Interviewer: The target is a plasmid pRiA4b Orf3-like domain-containing protein from Bacteroidota.

Its sequence is: MDDIIQLKITLQWTKPPIWRRVLVDKRTTFVELHEIIQIVMGWEDYHLYEFNVKQRRIGDVNNEFDFSIDDELEDGSILTLGSVITNTKETFEYEYDFGDGWNHKILVEKFLPRDSSKKYPVCIDGKLNCPPEDCGGVGGFYRLLAILKDKKHPEHKEMLEWLGGSYDPEHFDKDQVNLELEEFSD

The starting minibinder, 66 residues long, is: MTRARLERRHEALGPKVLNMPTSELREQIADFEALYDGTDSPRRKTYYMGQISVRQLIIERREAAQ

Modelled complex:
Amino acid sequence: MDDIIQLKITLQWTKPPIWRRVLVDKRTTFVELHEIIQIVMGWEDYHLYEFNVKQRRIGDVNNEFDFSIDDELEDGSILTLGSVITNTKETFEYEYDFGDGWNHKILVEKFLPRDSSKKYPVCIDGKLNCPPEDCGGVGGFYRLLAILKDKKHPEHKEMLEWLGGSYDPEHFDKDQVNLELEEFSD
Amino acid sequence: MTRARLERRHEALGPKVLNMPTSELREQIADFEALYDGTDSPRRKTYYMGQISVRQLIIERREAAQ
């Protein structure tokens, strides 16, 4: 039985690409996958999100901050990955924050048997730091990086303070991410 | 979802937007206006108008305090 799905989650439009590789149980719901992605990227879940899987739109139909009616949005708290994803090499899309437009391509890399010595979900690899929450999408991210590199920029001090003093675009700590994933799973 | 993440998810506005420099708030308003004009999705239009309104209110409050 191949109950485990290996996913590569790649944030679109950055160079070099920001990505994470995770192992998740196929019984994981899409709401749970959203939560896993928030953890491995380091975002704070302040915004709406949506998956697009084989042209099916899946998300959180009970979000209190979504004041629209959307009859075509399928309930991600019920649908599981295994009920929708059937083949390796399939890709699907995840957008977090409709304003900043953090679009991800998610590649189904492998189906694997569950390993009783491992905890799931688990992040097994990744590269680079996720852009800061609310920084203005890809364009805002690169504008921010340029400001931070230029100590003479009129906004340099203000933007640095806004970020809490520092931001390292190369930072990724897999062990810390996995500590957070264990708390999620408990 | 942890209790802490669930509680943050119910907040209407994160602390980063509240503390954002006024110049960046204005840039984001312009970006949201372009996004609003570029979509036919009622769900996204509603979201963009909310984001614009909150940022406008923050700016108005700051300018009134000067």

How does it sit on the target?

Designer: Binder helix 1 lies against target Y46 and F65. Helix 2 and the following loop cover target D134 and W162, while helix 3 runs from target R143 and E155 across to G99. Helix 4 gathers around target F98, its R43 and R44 pairing with nearby acidic side chains. All structures and binding changes here are computed rather than measured, with outcomes reflecting how a structure prediction model scores each interface. Each candidate is compared with the template, the best design so far.

Interviewer: What does E24W do in helix 3?

Designer: It is far superior by the score and becomes the template. The glutamate forms a salt bridge with target R143. Tryptophan instead lies against target R143, L144, I147 and M159, and hydrogen bonds to E155. The likely advantage is that its broad ring covers a largely hydrophobic patch while still offering an NH to an acidic neighbour.

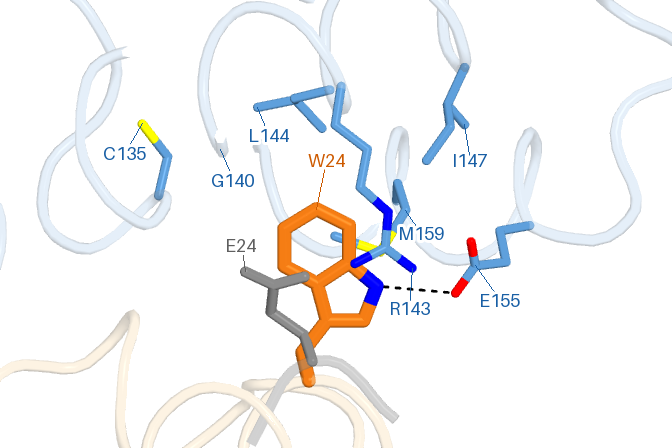
E24W, with the old side chain gray, the new one orange, and target residues including R143, L144, I147, E155 and M159 blue. Only one of the repeated predictions is pictured each time, with dashes for its possible hydrogen bonds; the discussion ignores those that don't recur across predictions.

Interviewer: And K16R+R44Y, in helices 2 and 4?

Designer: That pair is inferior by the score, so the template stays. At binder position 16, arginine gives up lysine's salt bridge with target E44, but adds contacts with E133, D134 and L163 and a hydrogen bond to the W162 backbone. At binder position 44, tyrosine still touches target F98, but a hydrogen bond replaces the salt bridge to E95. Either lost charge pair could matter, and this candidate cannot separate them.

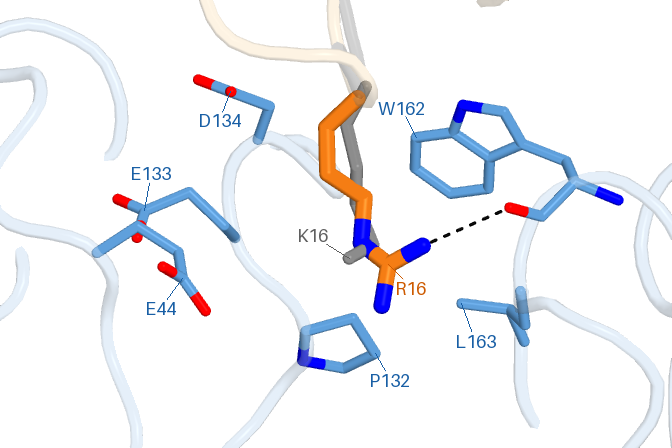
K16R beside target E44, E133, D134, W162 and L163.

Interviewer: What about T2S+K16R, which also changes the binder's N-terminal loop?

Designer: The score is about level, and neither mutation is kept. Serine loses threonine's contact with target E183, and binder R16 makes the same exchange as before. Since K16R is tolerated here, R44Y is the likelier cause of the previous drop, though neither is tested alone.

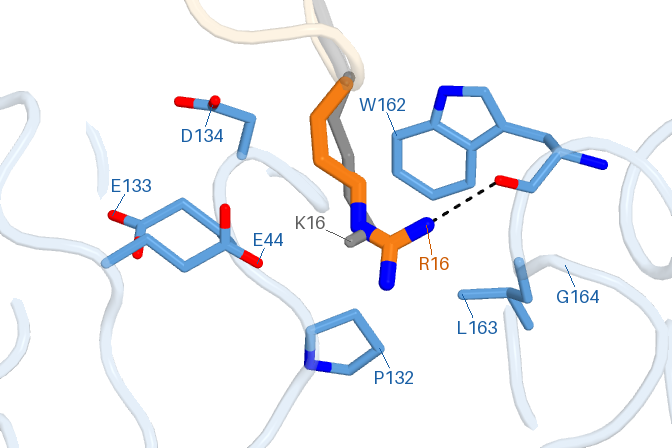
K16R among target E44, E133, D134, W162, L163 and G164.

Interviewer: How does N19V fare in helix 2?

Designer: It makes no real difference and is left out. Asparagine and valine both only graze target W162, so a more hydrophobic side chain seems to have little to cover here.

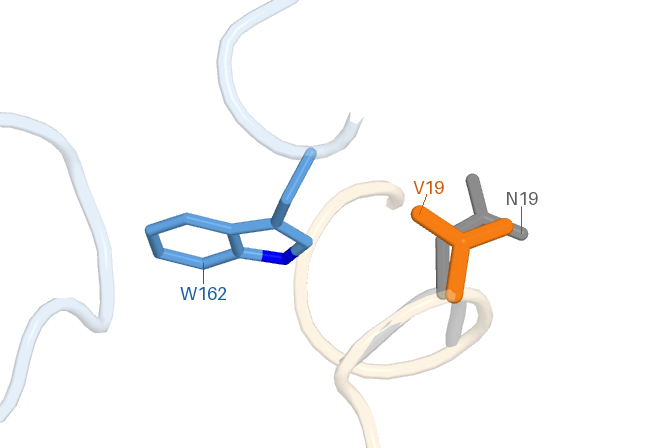
N19V near target W162.

Interviewer: What happens with E27Y in helix 3?

Designer: By the score it is inferior, so E27 stays. A salt bridge with target R143 gives way to a glancing contact. Elsewhere, binder S23 gains a hydrogen bond to target E155, and binder Y47 loses one to target D97. The mutation is responsible for the drop, but these contacts don't establish why.

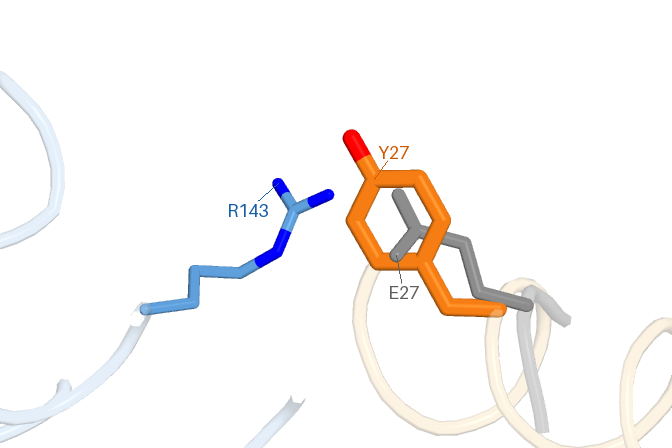
E27Y next to target R143.

Interviewer: And W24Q+E27D, in the same helix?

Designer: This candidate is inferior by the score and is set aside. Glutamine retains only target M159 from tryptophan's partners, and the shorter aspartate has no stable contact with R143 or any other target residue. Uncovering the hydrophobic patch is a plausible cost, given the E24W result, although E27D may contribute.

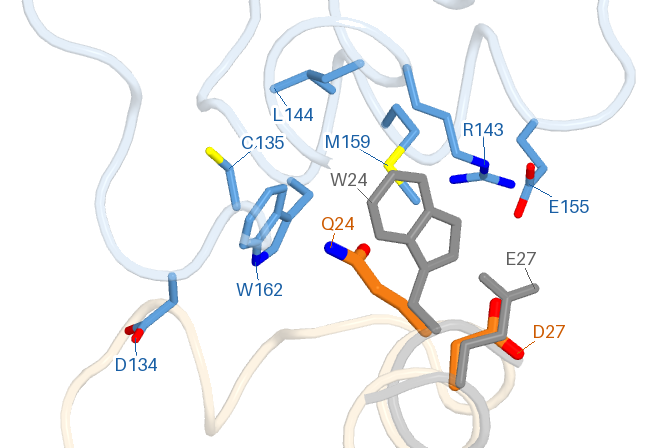
W24Q+E27D with target R143, L144, E155 and M159.

Interviewer: What comes of R9L+G14S, in helix 1 and the loop after it?

Designer: The pair is superior by the score, and both join W24 in the template. Leucine gives up arginine's salt bridges with target E35 and D45 and just brushes F65. Where glycine hardly reaches target Y46, serine rests against it and hydrogen bonds to D134. Binder A12 also gains contact with target F65, while binder P21 loses target W162. The new hydroxyl may anchor the loop, but the credit belongs to the pair.

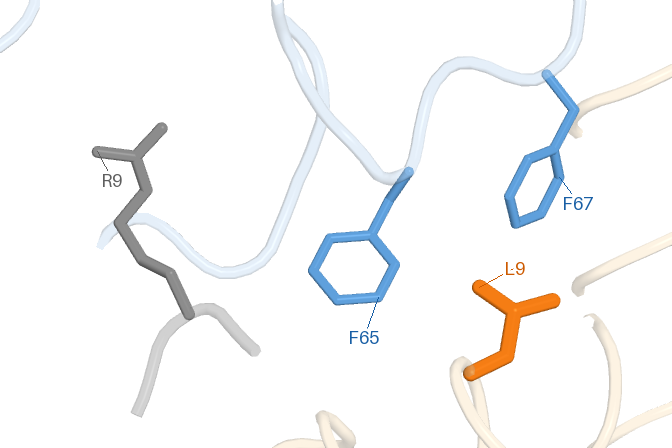
R9L near target F65 and F67, with the old binder laid onto the new pose.

Interviewer: How about P21R+Q51H, in the loop after helix 2 and in helix 4?

Designer: They roughly tie with the template, which stands. Proline touches target E158 and M159, whereas arginine keeps only E158 and forms a salt bridge with it. Either residue at binder position 51 merely skims target H47. Meanwhile, binder W24 shifts from target R143 and I147 toward E155, E158 and W162, and binder E27 loses its salt bridge. The gains and losses may cancel.

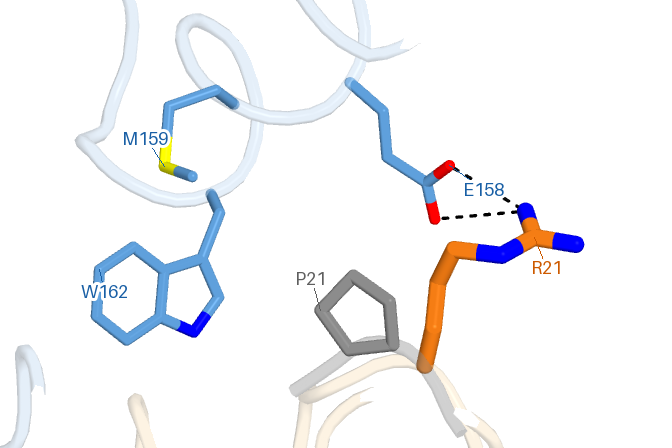
P21R alongside target E158, M159 and W162.

Interviewer: What of L13S+Y47N, in the loop after helix 1 and in helix 4?

Designer: The score rates this candidate superior, making it the template. Binder position 13 scarcely meets target Y46 either way. Asparagine at 47 keeps target F98 but loses tyrosine's contact with L48 and hydrogen bond to H47. Elsewhere, binder K16, P21 and Y48 gain target L163, W162 and G99 respectively, while binder M1, K16 and M20 lose target F67, E133 and W162. The smaller side chains may let the binder settle differently, but the contacts don't clearly explain the gain or single out either mutation.

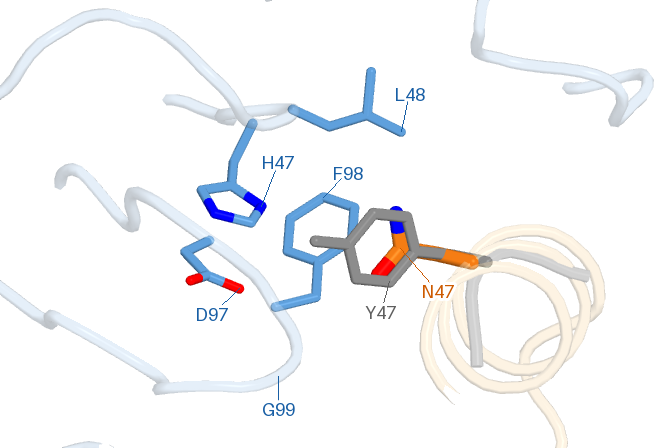
Y47N with target H47, L48, D97, F98 and G99.

Interviewer: What does S13V do in that loop?

Designer: It leaves the score about where it is, so serine stays. Both side chains are at the edge of reach of target Y46, suggesting that this position contributes little directly. Binder P21 loses target W162 at no evident cost.

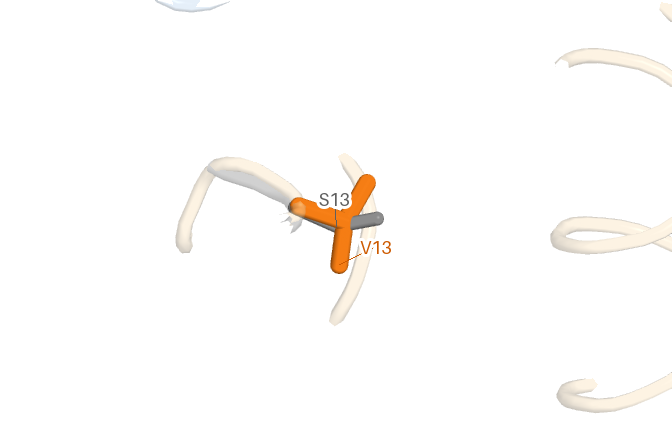
S13V, with no target residue close enough to be drawn.

Interviewer: And F32L, in helix 3?

Designer: It is neither superior nor inferior, and F32 remains. The ring rests on target G99, which leucine hardly reaches, while binder K16 regains target E133. Close packing at position 32 appears dispensable.

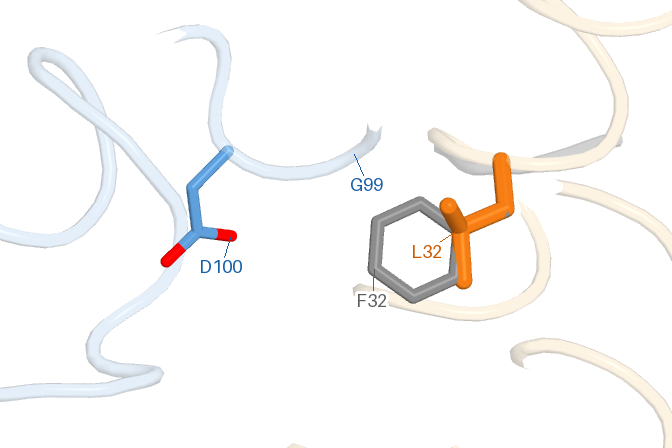
F32L beside target G99 and D100.

Interviewer: How does N19F compare?

Designer: It scores much like the template and isn't adopted. Even phenylalanine makes only the faint contact with target W162 that asparagine does. Together with the valine result, that suggests a peripheral position.

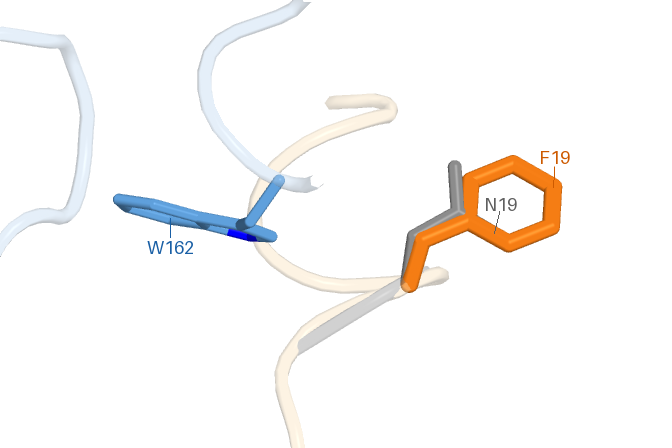
N19F near target W162.

Interviewer: What about F32H+Y48M, across helices 3 and 4?

Designer: The result is essentially even, so neither carries forward. Histidine preserves phenylalanine's contact with target G99, while methionine keeps tyrosine's contact with F98 but not G99. Among the shifts nearby, binder R43 gains a hydrogen bond to the target Y49 backbone and binder R44 a salt bridge with target E50, while binder L35 leaves target G99. This region seems to accept several arrangements.

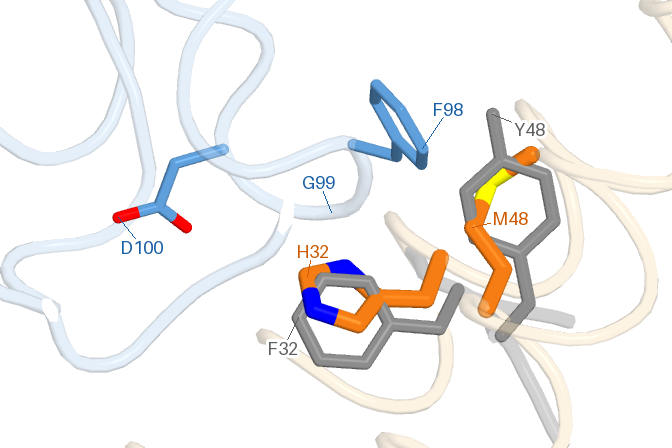
F32H+Y48M around target F98, G99 and D100.

Interviewer: And R5Q+E27W, in helices 1 and 3?

Designer: The score hardly moves, and the template holds. Glutamine lies against target F67 as arginine does. Tryptophan trades the salt bridge for packing against target G136, G140 and R143. That packing, which tyrosine fails to make at this position, might offer some compensation.

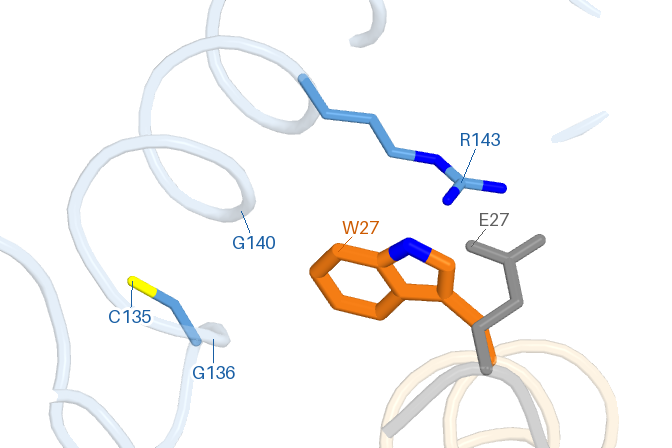
E27W with target C135, G136, G140 and R143.

Interviewer: How does R8M+L9I do in helix 1?

Designer: It is on a par with the template and isn't kept. Methionine settles against target F65 and F67, which arginine only brushes. In this template binder L9 contacts both rings, whereas isoleucine reaches just F67. Hydrophobic coverage seems to be redistributed without a net benefit.

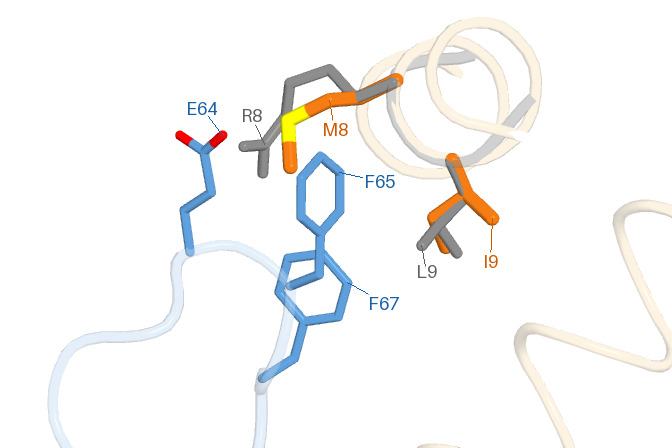
R8M+L9I beside target E64, F65 and F67.

Interviewer: What about E27I+F32I, both in helix 3?

Designer: There is no appreciable change, so the template is retained. Binder I27 loses the salt bridge and only grazes target R143, and binder I32 has little of phenylalanine's contact with target G99. Elsewhere, binder M20 replaces P21 against target W162, and binder N47 picks up target L48. The salt bridge therefore looks nonessential, and its loss alone is unlikely to explain E27Y.

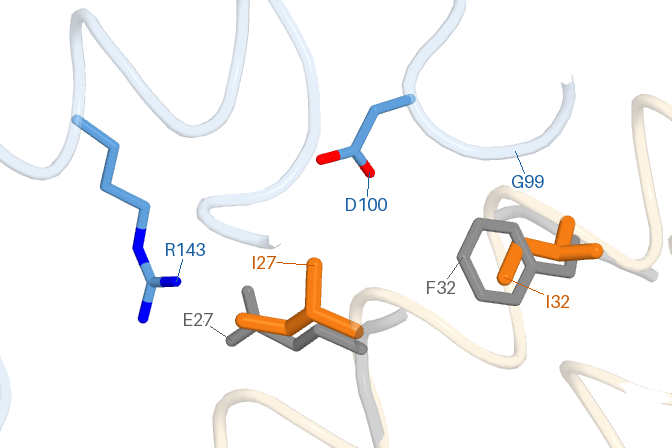
E27I+F32I near target R143, G99 and D100.

Interviewer: And Q28H, also in helix 3?

Designer: It comes out about equal by the score, and Q28 stays. Glutamine's hydrogen bond to the target D134 backbone is replaced by histidine resting on target G136, apparently a fair exchange.

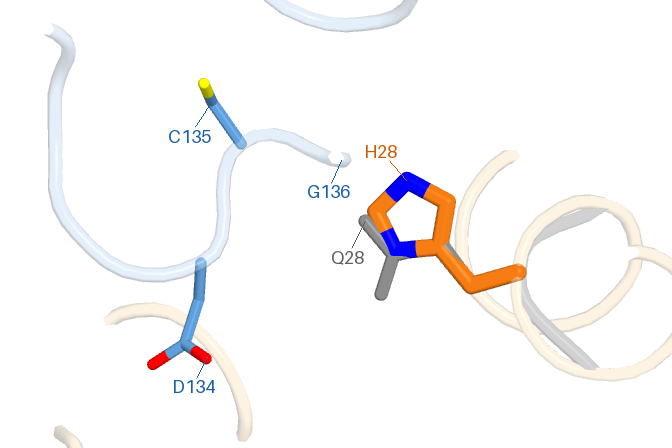
Q28H with target D134, C135 and G136.

Interviewer: Which design ranks highest overall?

Designer: The one carrying R9L+L13S+G14S+E24W+Y47N. It is far superior to the start by the score, and its interface is predicted with confidence.

Its sequence is: MTRARLERLHEASSPKVLNMPTSWLREQIADFEALYDGTDSPRRKTNYMGQISVRQLIIERREAAQ

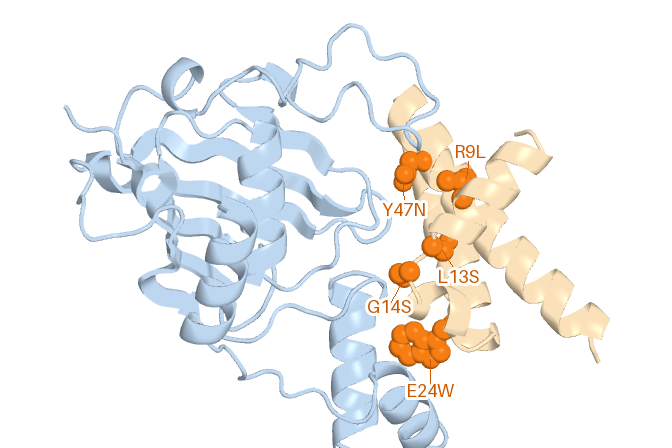
The whole final complex, with the target pale blue, the binder pale orange and the side chains that differ from the start as orange spheres.

Interviewer: So what does this target want from a binder?

Designer: Most clearly, the predictions favor tryptophan at binder position 24, covering target R143, L144, I147 and M159 and hydrogen bonding to E155. They also favor two pairs whose members aren't separately established. Binder L9 with S14 puts a hydrophobic side chain by target F65 and F67 and a small hydrogen bond donor by D134. Binder S13 with N47 uses smaller polar residues, with N47 against target F98.

The best model also keeps binder R43 paired with target E50 and D66, and binder R44 with target E95, so positive charge appears to suit that acidic patch, although R43 is never varied. Binder K16 and P21 contact target W162, and binder Q51 hydrogen bonds to target D97.

The predictions argue against tyrosine at binder position 27, against W24Q+E27D, and probably against replacing R44 with tyrosine. Positions 19, 28 and 32 tolerate the substitutions tried without benefiting, so added hydrophobic bulk is best reserved for a position like 24, where there is a matching surface to cover.